# Mutating a minibinder against a DUF501 protein

The target is a DUF501 domain-containing protein from Actinomycetota.

Target sequence: MDETEEQAVERLLGRKPKGPWSVCLSDGGGEPLVLETAPILEDGTPMPTIYWLIGRELRQEVSRIESRGGVRWADSNIDSNEIASSHERYRQQRESKIPSNYSGFRPSGGVGGTRRGVKCLHAHVAWQLMGGNDPVGIWVLEQIDY

Starting binder: NPSEKYYKLFEYLEEGNFEGFEEVLREIFSEKETKRVLKEIKEAEDPEEELDDILSDYMDKLF

Modelled complex:
């Protein structure tokens, strides 16, 4: 029996998701690369991250860049105004997906859940793959020759 | 409702009410994590930004 999309996502994520999701990008073999997730979970918990990099090989390549100091390098060498603009676009994208009747807590962070700078390269890559025009994600993908 | 707890954390932090802040932290985190988070917040240059980061990591793990 072939693996279902739900089974693939659970395998790649390493757990059963607790909120709505969809696969918004797959590789040429059909393996999920990026999940889009709802900004509010079923129990009302707000979610800062709405795009998840789950593709195994790409995630491993990004992790290697992180392990050799990629976060610090990106934070020090990429224009901080461009990074700030990307965080703002991310917040706006998340806000557009929050139901109009939601009155609860809203995360203030952008990519990777942080207000500024670089915290998580995986989040920046997922955002860039979804058209975020994220300078950190662009830089990482260039390092991987993606 | 988890939102009320998050609002209370920021409110207590702004007021400097660390007793109330810790009480709400214990409703969200284990005793060990509560002590760690409290230490990180007290040592932070920008406690509100640090709390935002900590809660964002926590929220993402709930997915």

All structures and effects on binding described here come from computational prediction, not from laboratory measurement.

## Trial 1: Y7V and S56D

The binder's Tyr7 hydrogen-bonds to the backbone of target Gly104 and Phe105, while its Ser56, in helix 4, lies against target Pro48 and bonds to the Gly113 backbone. Predicted binding of the double variant trails that of the starting design. Val7 keeps only the Phe105 contact, and Asp56 bonds to Gly109 instead. Either mutation could be responsible, and neither is kept.

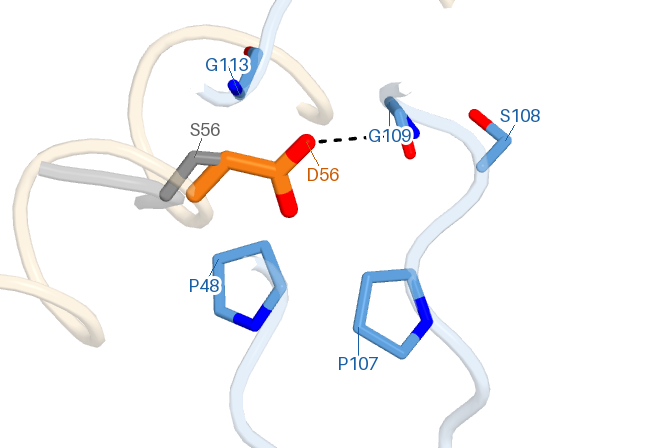
S56D near target Pro48, Gly109 and Gly113, with the old side chain gray, the new one orange and target residues blue. Here and below, any dashes link polar atoms that lie close in one sampled model; the text goes by what most predictions agree on, which may be fewer bonds.

## Trial 2: Y6F and D52E

Binder Tyr6 rests on target Pro46 and Phe105; binder Asp52 hydrogen-bonds to Ser108 and pairs with Arg115. There is reason to expect stronger binding from these mutations. Phe6 stays on Phe105. Glu52 gives up the salt bridge but reaches Pro107 and adds backbone hydrogen bonds with Ser108 and Gly109. Its extra length may suit this loop, although the mutations are not separated. This becomes the working design.

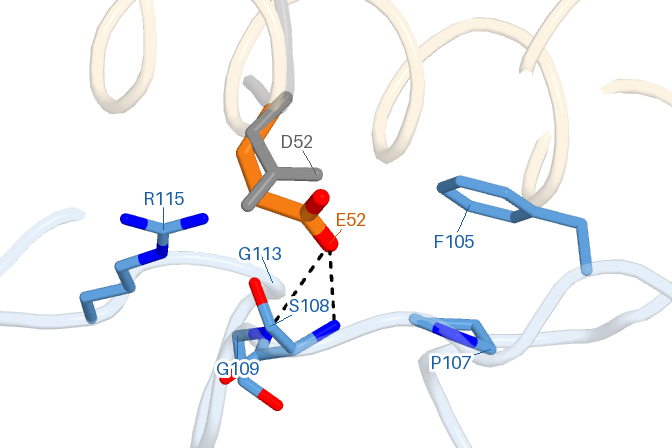
D52E beside target Pro107, Ser108, Gly109 and Arg115.

## Trial 3: F10M, S56R, L62E and F63W

On the binder, Phe10 touches target Phe105, Ser56 meets Gly113, and Leu62 grazes the surface. Phe63 sits in a largely hydrophobic pocket including target Leu13, Pro17, Met47 and Trp52. The modelled interaction is greatly weakened. Trp63 occupies the pocket but loses a backbone hydrogen bond to Lys18, and Arg56 brings positive charge close to target Arg115. Both are plausible costs.

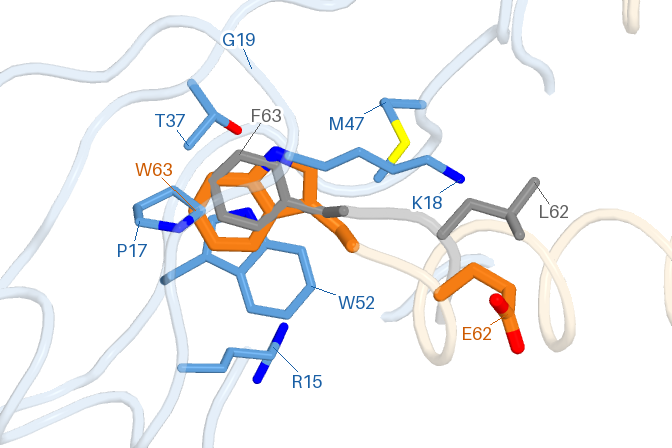
F63W and L62E near target Pro17, Lys18, Met47 and Trp52.

## Trial 4: D60N

Binder Asp60 hydrogen-bonds to target Thr49 and lies against Met47, Pro48 and Trp52. D60N renders the binder less sticky in the prediction. Asn60 retains the Thr49 bonds but loses Met47 and Trp52, and binder Glu52 lets go of its Ser108 hydrogen bonds. Poorer packing may matter more here than the missing charge.

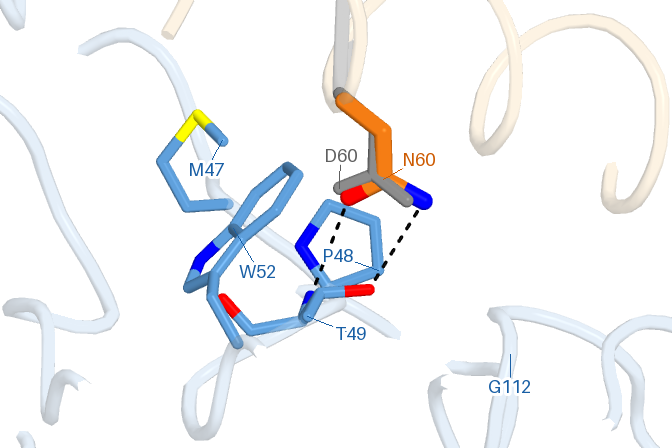
D60N among target Met47, Pro48, Thr49 and Trp52.

## Trial 5: D46V, E49K, S56A and M59R

The binder's Asp46 skims target Arg116, its Glu49 pairs with that arginine, and its Ser56 bonds to Gly113. Its Met59 nestles among target Pro46, Pro48, Phe105 and Pro107. These changes are predicted to hurt binding badly, leaving no reliable complex. Reversing a charge opposite an arginine and putting another into a nonpolar patch are both likely liabilities.

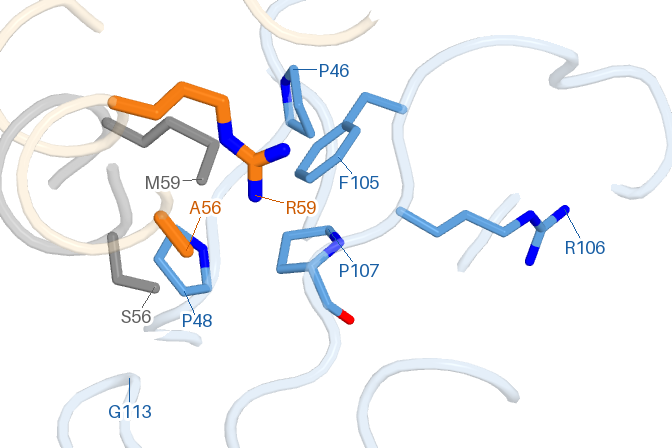
M59R and S56A, laid onto the earlier design's pose, near target Pro46, Pro48, Phe105 and Gly113.

## Trial 6: D57W

Binder Asp57 forms a salt bridge with target Lys119. With D57W, computed binding drops sharply, and the binder cannot be placed with confidence. Losing the charge pair, adding a bulky ring, or both could explain it.

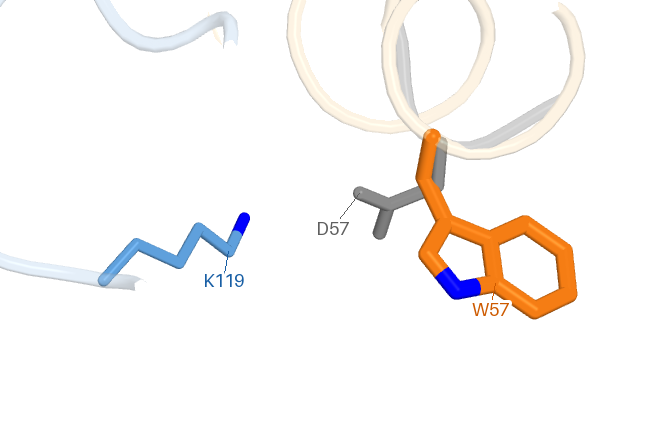
D57W beside target Lys119.

## Trial 7: E48M and M59I

Binder Glu48 only brushes target Arg115, while Met59 fills the patch between the target's prolines and Phe105. The variant's predicted binding falls far behind the working design's. Met48 makes no lasting contact. Ile59 shifts toward Thr45 and Met47, leaving Phe105 and Pro107, which suggests that a branched side chain lacks methionine's reach. E48M may also contribute.

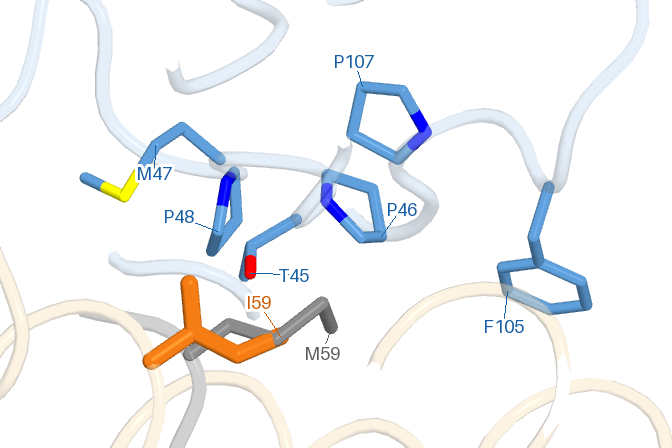
M59I near target Thr45, Pro46, Pro48, Phe105 and Pro107.

## Trial 8: M59K

This mutation replaces binder Met59 alone, in the same proline-rich patch. Binding is expected to be much weaker, and no trustworthy pose emerges. Lysine is about as long and flexible as methionine, so its charge is the likely problem on this nonpolar surface.

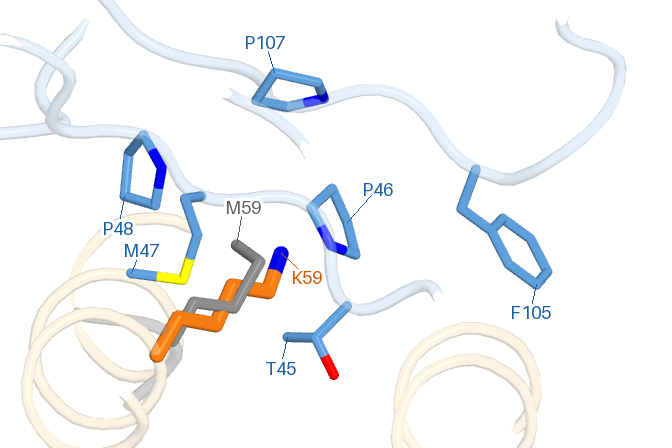
M59K near target Pro46, Pro48, Phe105 and Pro107.

## Trial 9: F10W and D60S

Binder Phe10 leans on target Phe105, and Asp60 bonds to target Thr49 beside Met47 and Trp52. The predicted interaction is severely weakened, with no dependable structure to inspect. Tryptophan may crowd Phe105, or serine may leave its site underfilled.

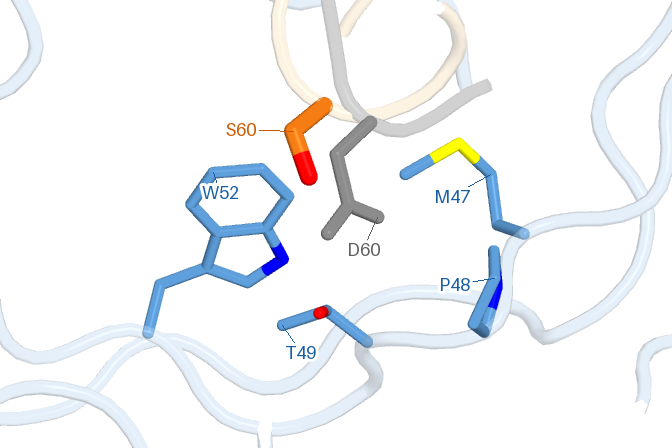
D60S among target Met47, Pro48, Thr49 and Trp52.

## Trial 10: Y7T

Binder Tyr7 covers target Gly104 and Phe105 and hydrogen-bonds to their backbone. Y7T makes the binder stickier in the model. Thr7 hardly reaches Phe105, but binder Phe6 picks up target Pro46, and Glu52 pairs with Arg115. Those shifts also appear in poorer variants, so the contacts do not explain the gain. Y7T joins the working design.

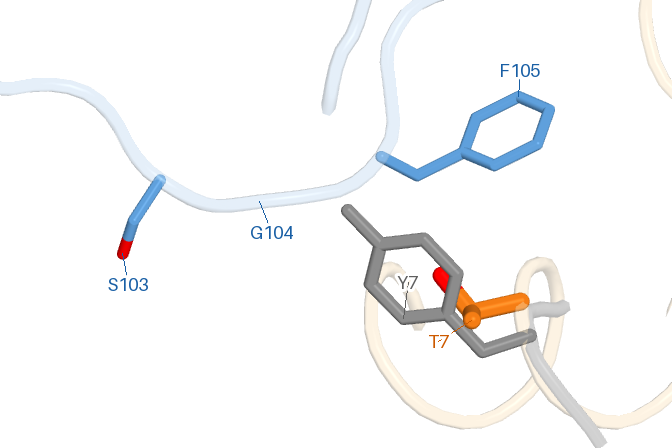
Y7T beside target Ser103, Gly104 and Phe105.

## Trial 11: P2Q, T7V, E52Q and D60S

Binder Pro2 touches target Thr45, and Thr7 grazes Phe105. Binder Glu52 engages Ser108, Gly109 and Arg115, while Asp60 bonds to Thr49. Together the mutations do great harm to predicted binding, and the pose becomes uncertain. Gln52 cannot form a salt bridge, and D60S recurs from another poor variant, but neither is tested alone.

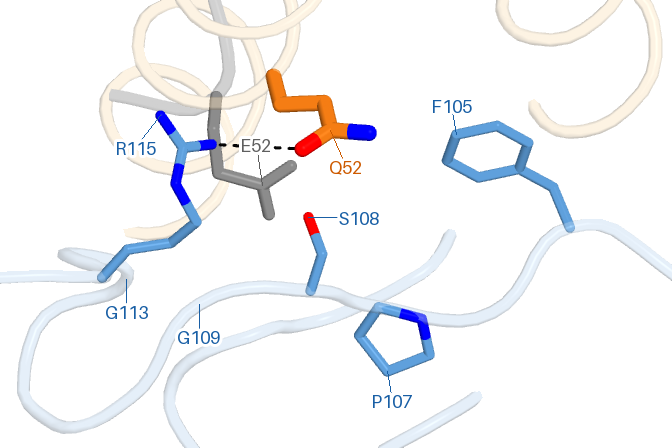
E52Q beside target Ser108, Gly109 and Arg115.

## Trial 12: E49M, E52D, D53E and D57F

Binder Glu49, Glu52 and Asp57 pair with target Arg116, Arg115 and Lys119 respectively, and Asp53 hydrogen-bonds to Thr114. With these mutations, modelled binding goes down steeply. All three original salt bridges disappear, and Phe57 finds no stable partner. Glu53 takes over Lys119, but apparently cannot make up for the losses along this basic stretch.

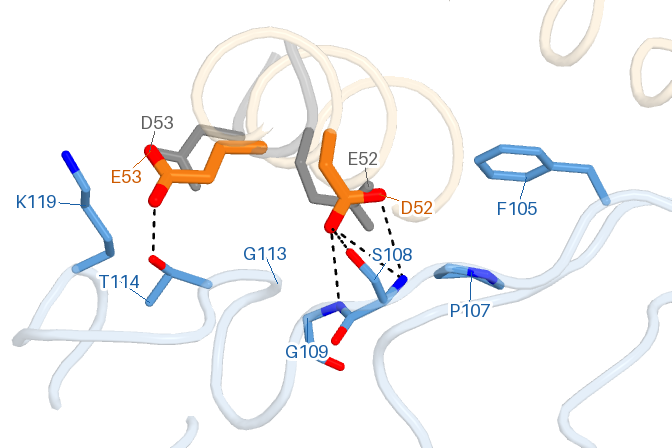
E52D and D53E near target Ser108, Gly109, Thr114 and Lys119.

## Trial 13: N1S and K61S

Binder Asn1 hydrogen-bonds to the backbone of target Asp43 and Gly44, and Lys61 just reaches Arg15. Predicted binding resembles that of the working design. Neither serine holds a contact, suggesting that these peripheral interactions count for little. The mutations are not carried forward.

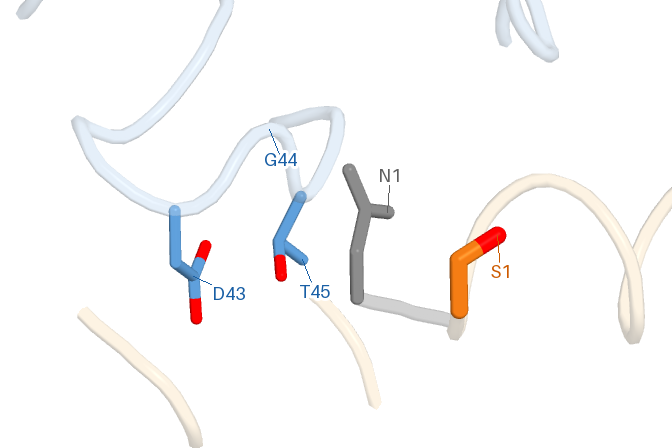
N1S near target Asp43, Gly44 and Thr45.

## Trial 14: F6L

Binder Phe6 lies across target Pro46 and Phe105. We can expect F6L to make binding weaker. Leu6 touches both residues, so a lost partner at this position is not the explanation. A flat aromatic ring may simply fit them better, and Phe6 stays.

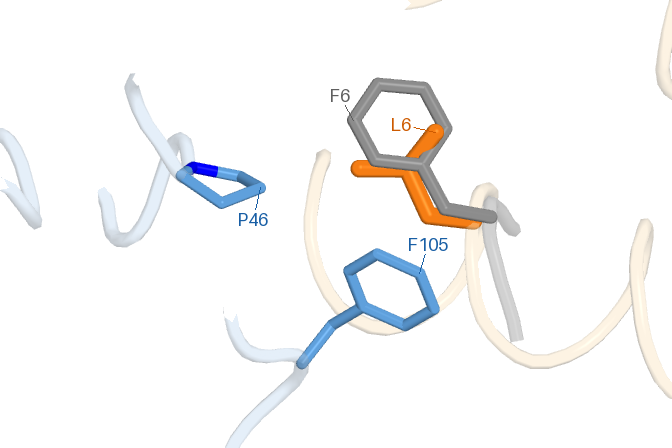
F6L against target Pro46 and Phe105.

## Trial 15: P2L

Binder Pro2, at the start of helix 1, rests against target Thr45. The computed interaction is preserved in the P2L variant. Leu2 only skims Thr45, and binder Asn1 loses some contacts, again pointing to a tolerant N-terminus. The working design is unchanged.

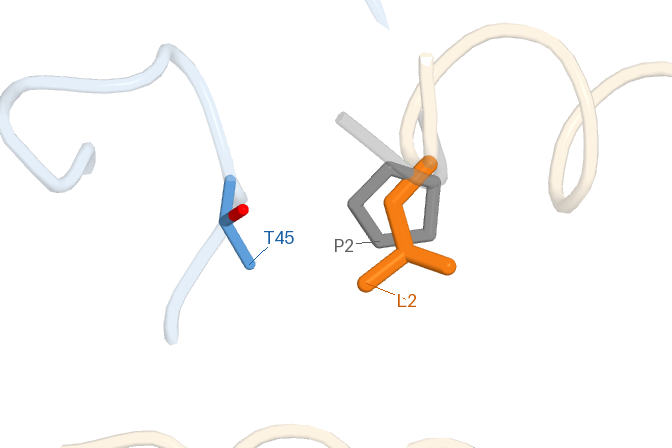
P2L beside target Thr45.

## Trial 16: P2L, L9A, E50K and D60V

Binder Pro2 meets target Thr45, while Leu9 and Glu50 have no regular target partners. Asp60 bonds to target Thr49 amid Met47, Pro48 and Trp52. This combination is predicted to make the binder stickier. Val60 gives up the Thr49 bonds, keeps the nonpolar neighbours, and bonds through its backbone to Arg15. A hydrophobic side chain plausibly suits this site. P2L alone was neutral, but Ala9 and Lys50, though still out of contact, could act indirectly. All four enter the working design.

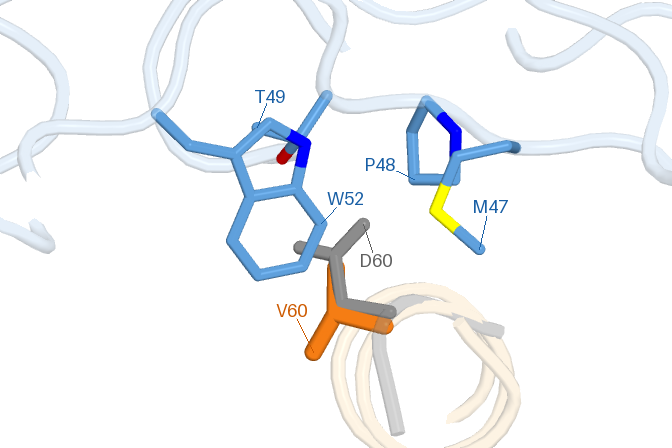
D60V among target Met47, Pro48, Thr49 and Trp52.

## Trial 17: E52K

Binder Glu52 hydrogen-bonds to target Ser108 and Gly109 and pairs with Arg115. E52K hurts predicted binding severely, and no credible pose remains. Lysine probably both repels Arg115 and fails to replace the carboxylate as a hydrogen-bond acceptor.

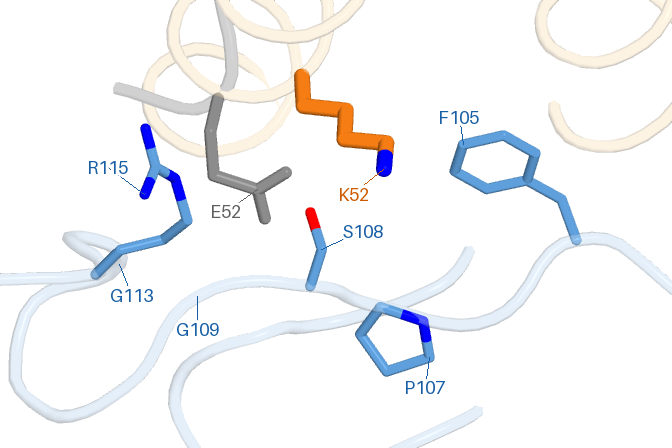
E52K beside target Ser108, Gly109 and Arg115.

## Trial 18: F63M

Binder Phe63 fills the pocket lined by target Leu13, Pro17, Leu35, Thr37, Met47 and Trp52. With F63M, binding is expected to stay flat. Met63 retains most of these neighbours and the backbone bond to Lys18, so the pocket seems not to require a ring. The working design keeps Phe63.

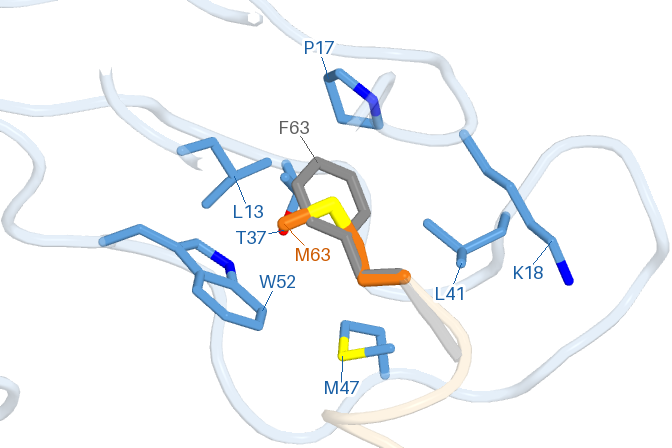
F63M among target Leu13, Pro17, Lys18, Met47 and Trp52.

## Trial 19: T7I and F63Y

Binder Thr7 lightly touches target Phe105, and Phe63 occupies the hydrophobic pocket. The variant's predicted binding roughly matches the working design's. Ile7 contacts Gly104 and Phe105, while Tyr63 adds hydrogen bonding around Arg15 and Lys18 but leaves Leu13 and Leu35. Gains and losses may cancel, and neither mutation is adopted.

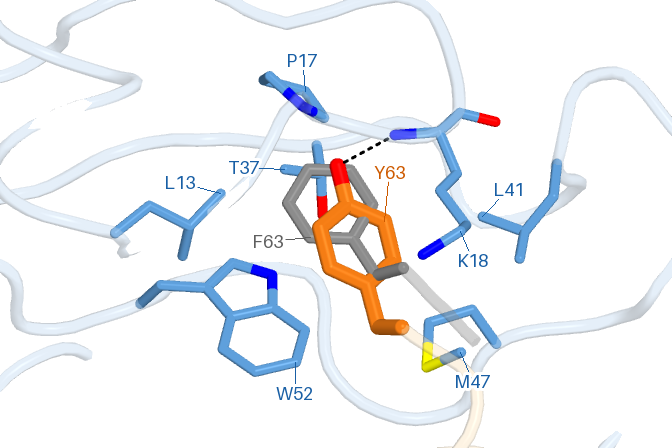
F63Y among target Leu13, Pro17, Lys18, Met47 and Trp52.

## The resulting design

The best design comes from trial 16 and carries P2L, Y6F, Y7T, L9A, E50K, D52E and D60V. It is predicted to bind far better than the starting binder, with a confidently modelled interface.

Final binder: NLSEKFTKAFEYLEEGNFEGFEEVLREIFSEKETKRVLKEIKEAEDPEEKLEDILSDYMVKLF

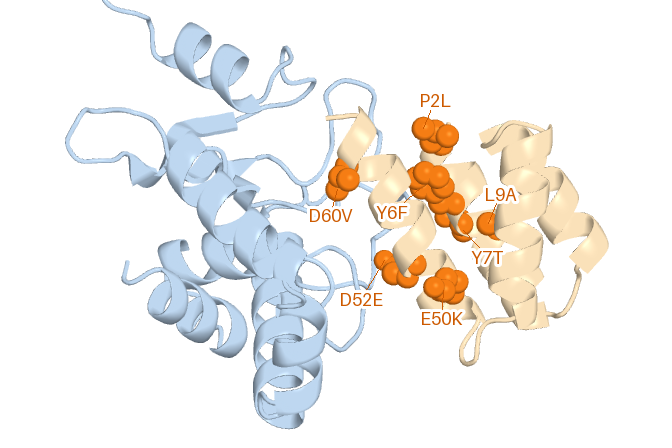
The final complex, with the target pale blue, the binder pale orange and the mutated side chains as orange spheres.

## What this target wants

The predictions favor a binder whose helix 4 presents acids to the target's basic loop: Glu49 to Arg116, Glu52 to Arg115 and the Ser108–Gly109 backbone, and Asp57 to Lys119. Between them, binder Asp53 and the small Ser56 hydrogen-bond to target Thr114 and Gly113.

Beyond the acids, they favor nonpolar side chains. Binder Met59 fits the target's prolines, Val60 sits by Met47 and Trp52, and the terminal pocket accepts phenylalanine, methionine or apparently tyrosine at position 63. On helix 1, Phe6 and Phe10 meet target Phe105, and threonine is preferred to tyrosine at position 7. Binder positions 1, 2 and 61 appear tolerant.

The clearest things to avoid are positive charge at binder positions 52 and 59 and tryptophan in place of Asp57. Leucine at 6 and asparagine at 60 carry smaller predicted costs. Replacing Ser56 or putting serine at 60 also looks unfavorable, though that evidence comes only from combined mutations.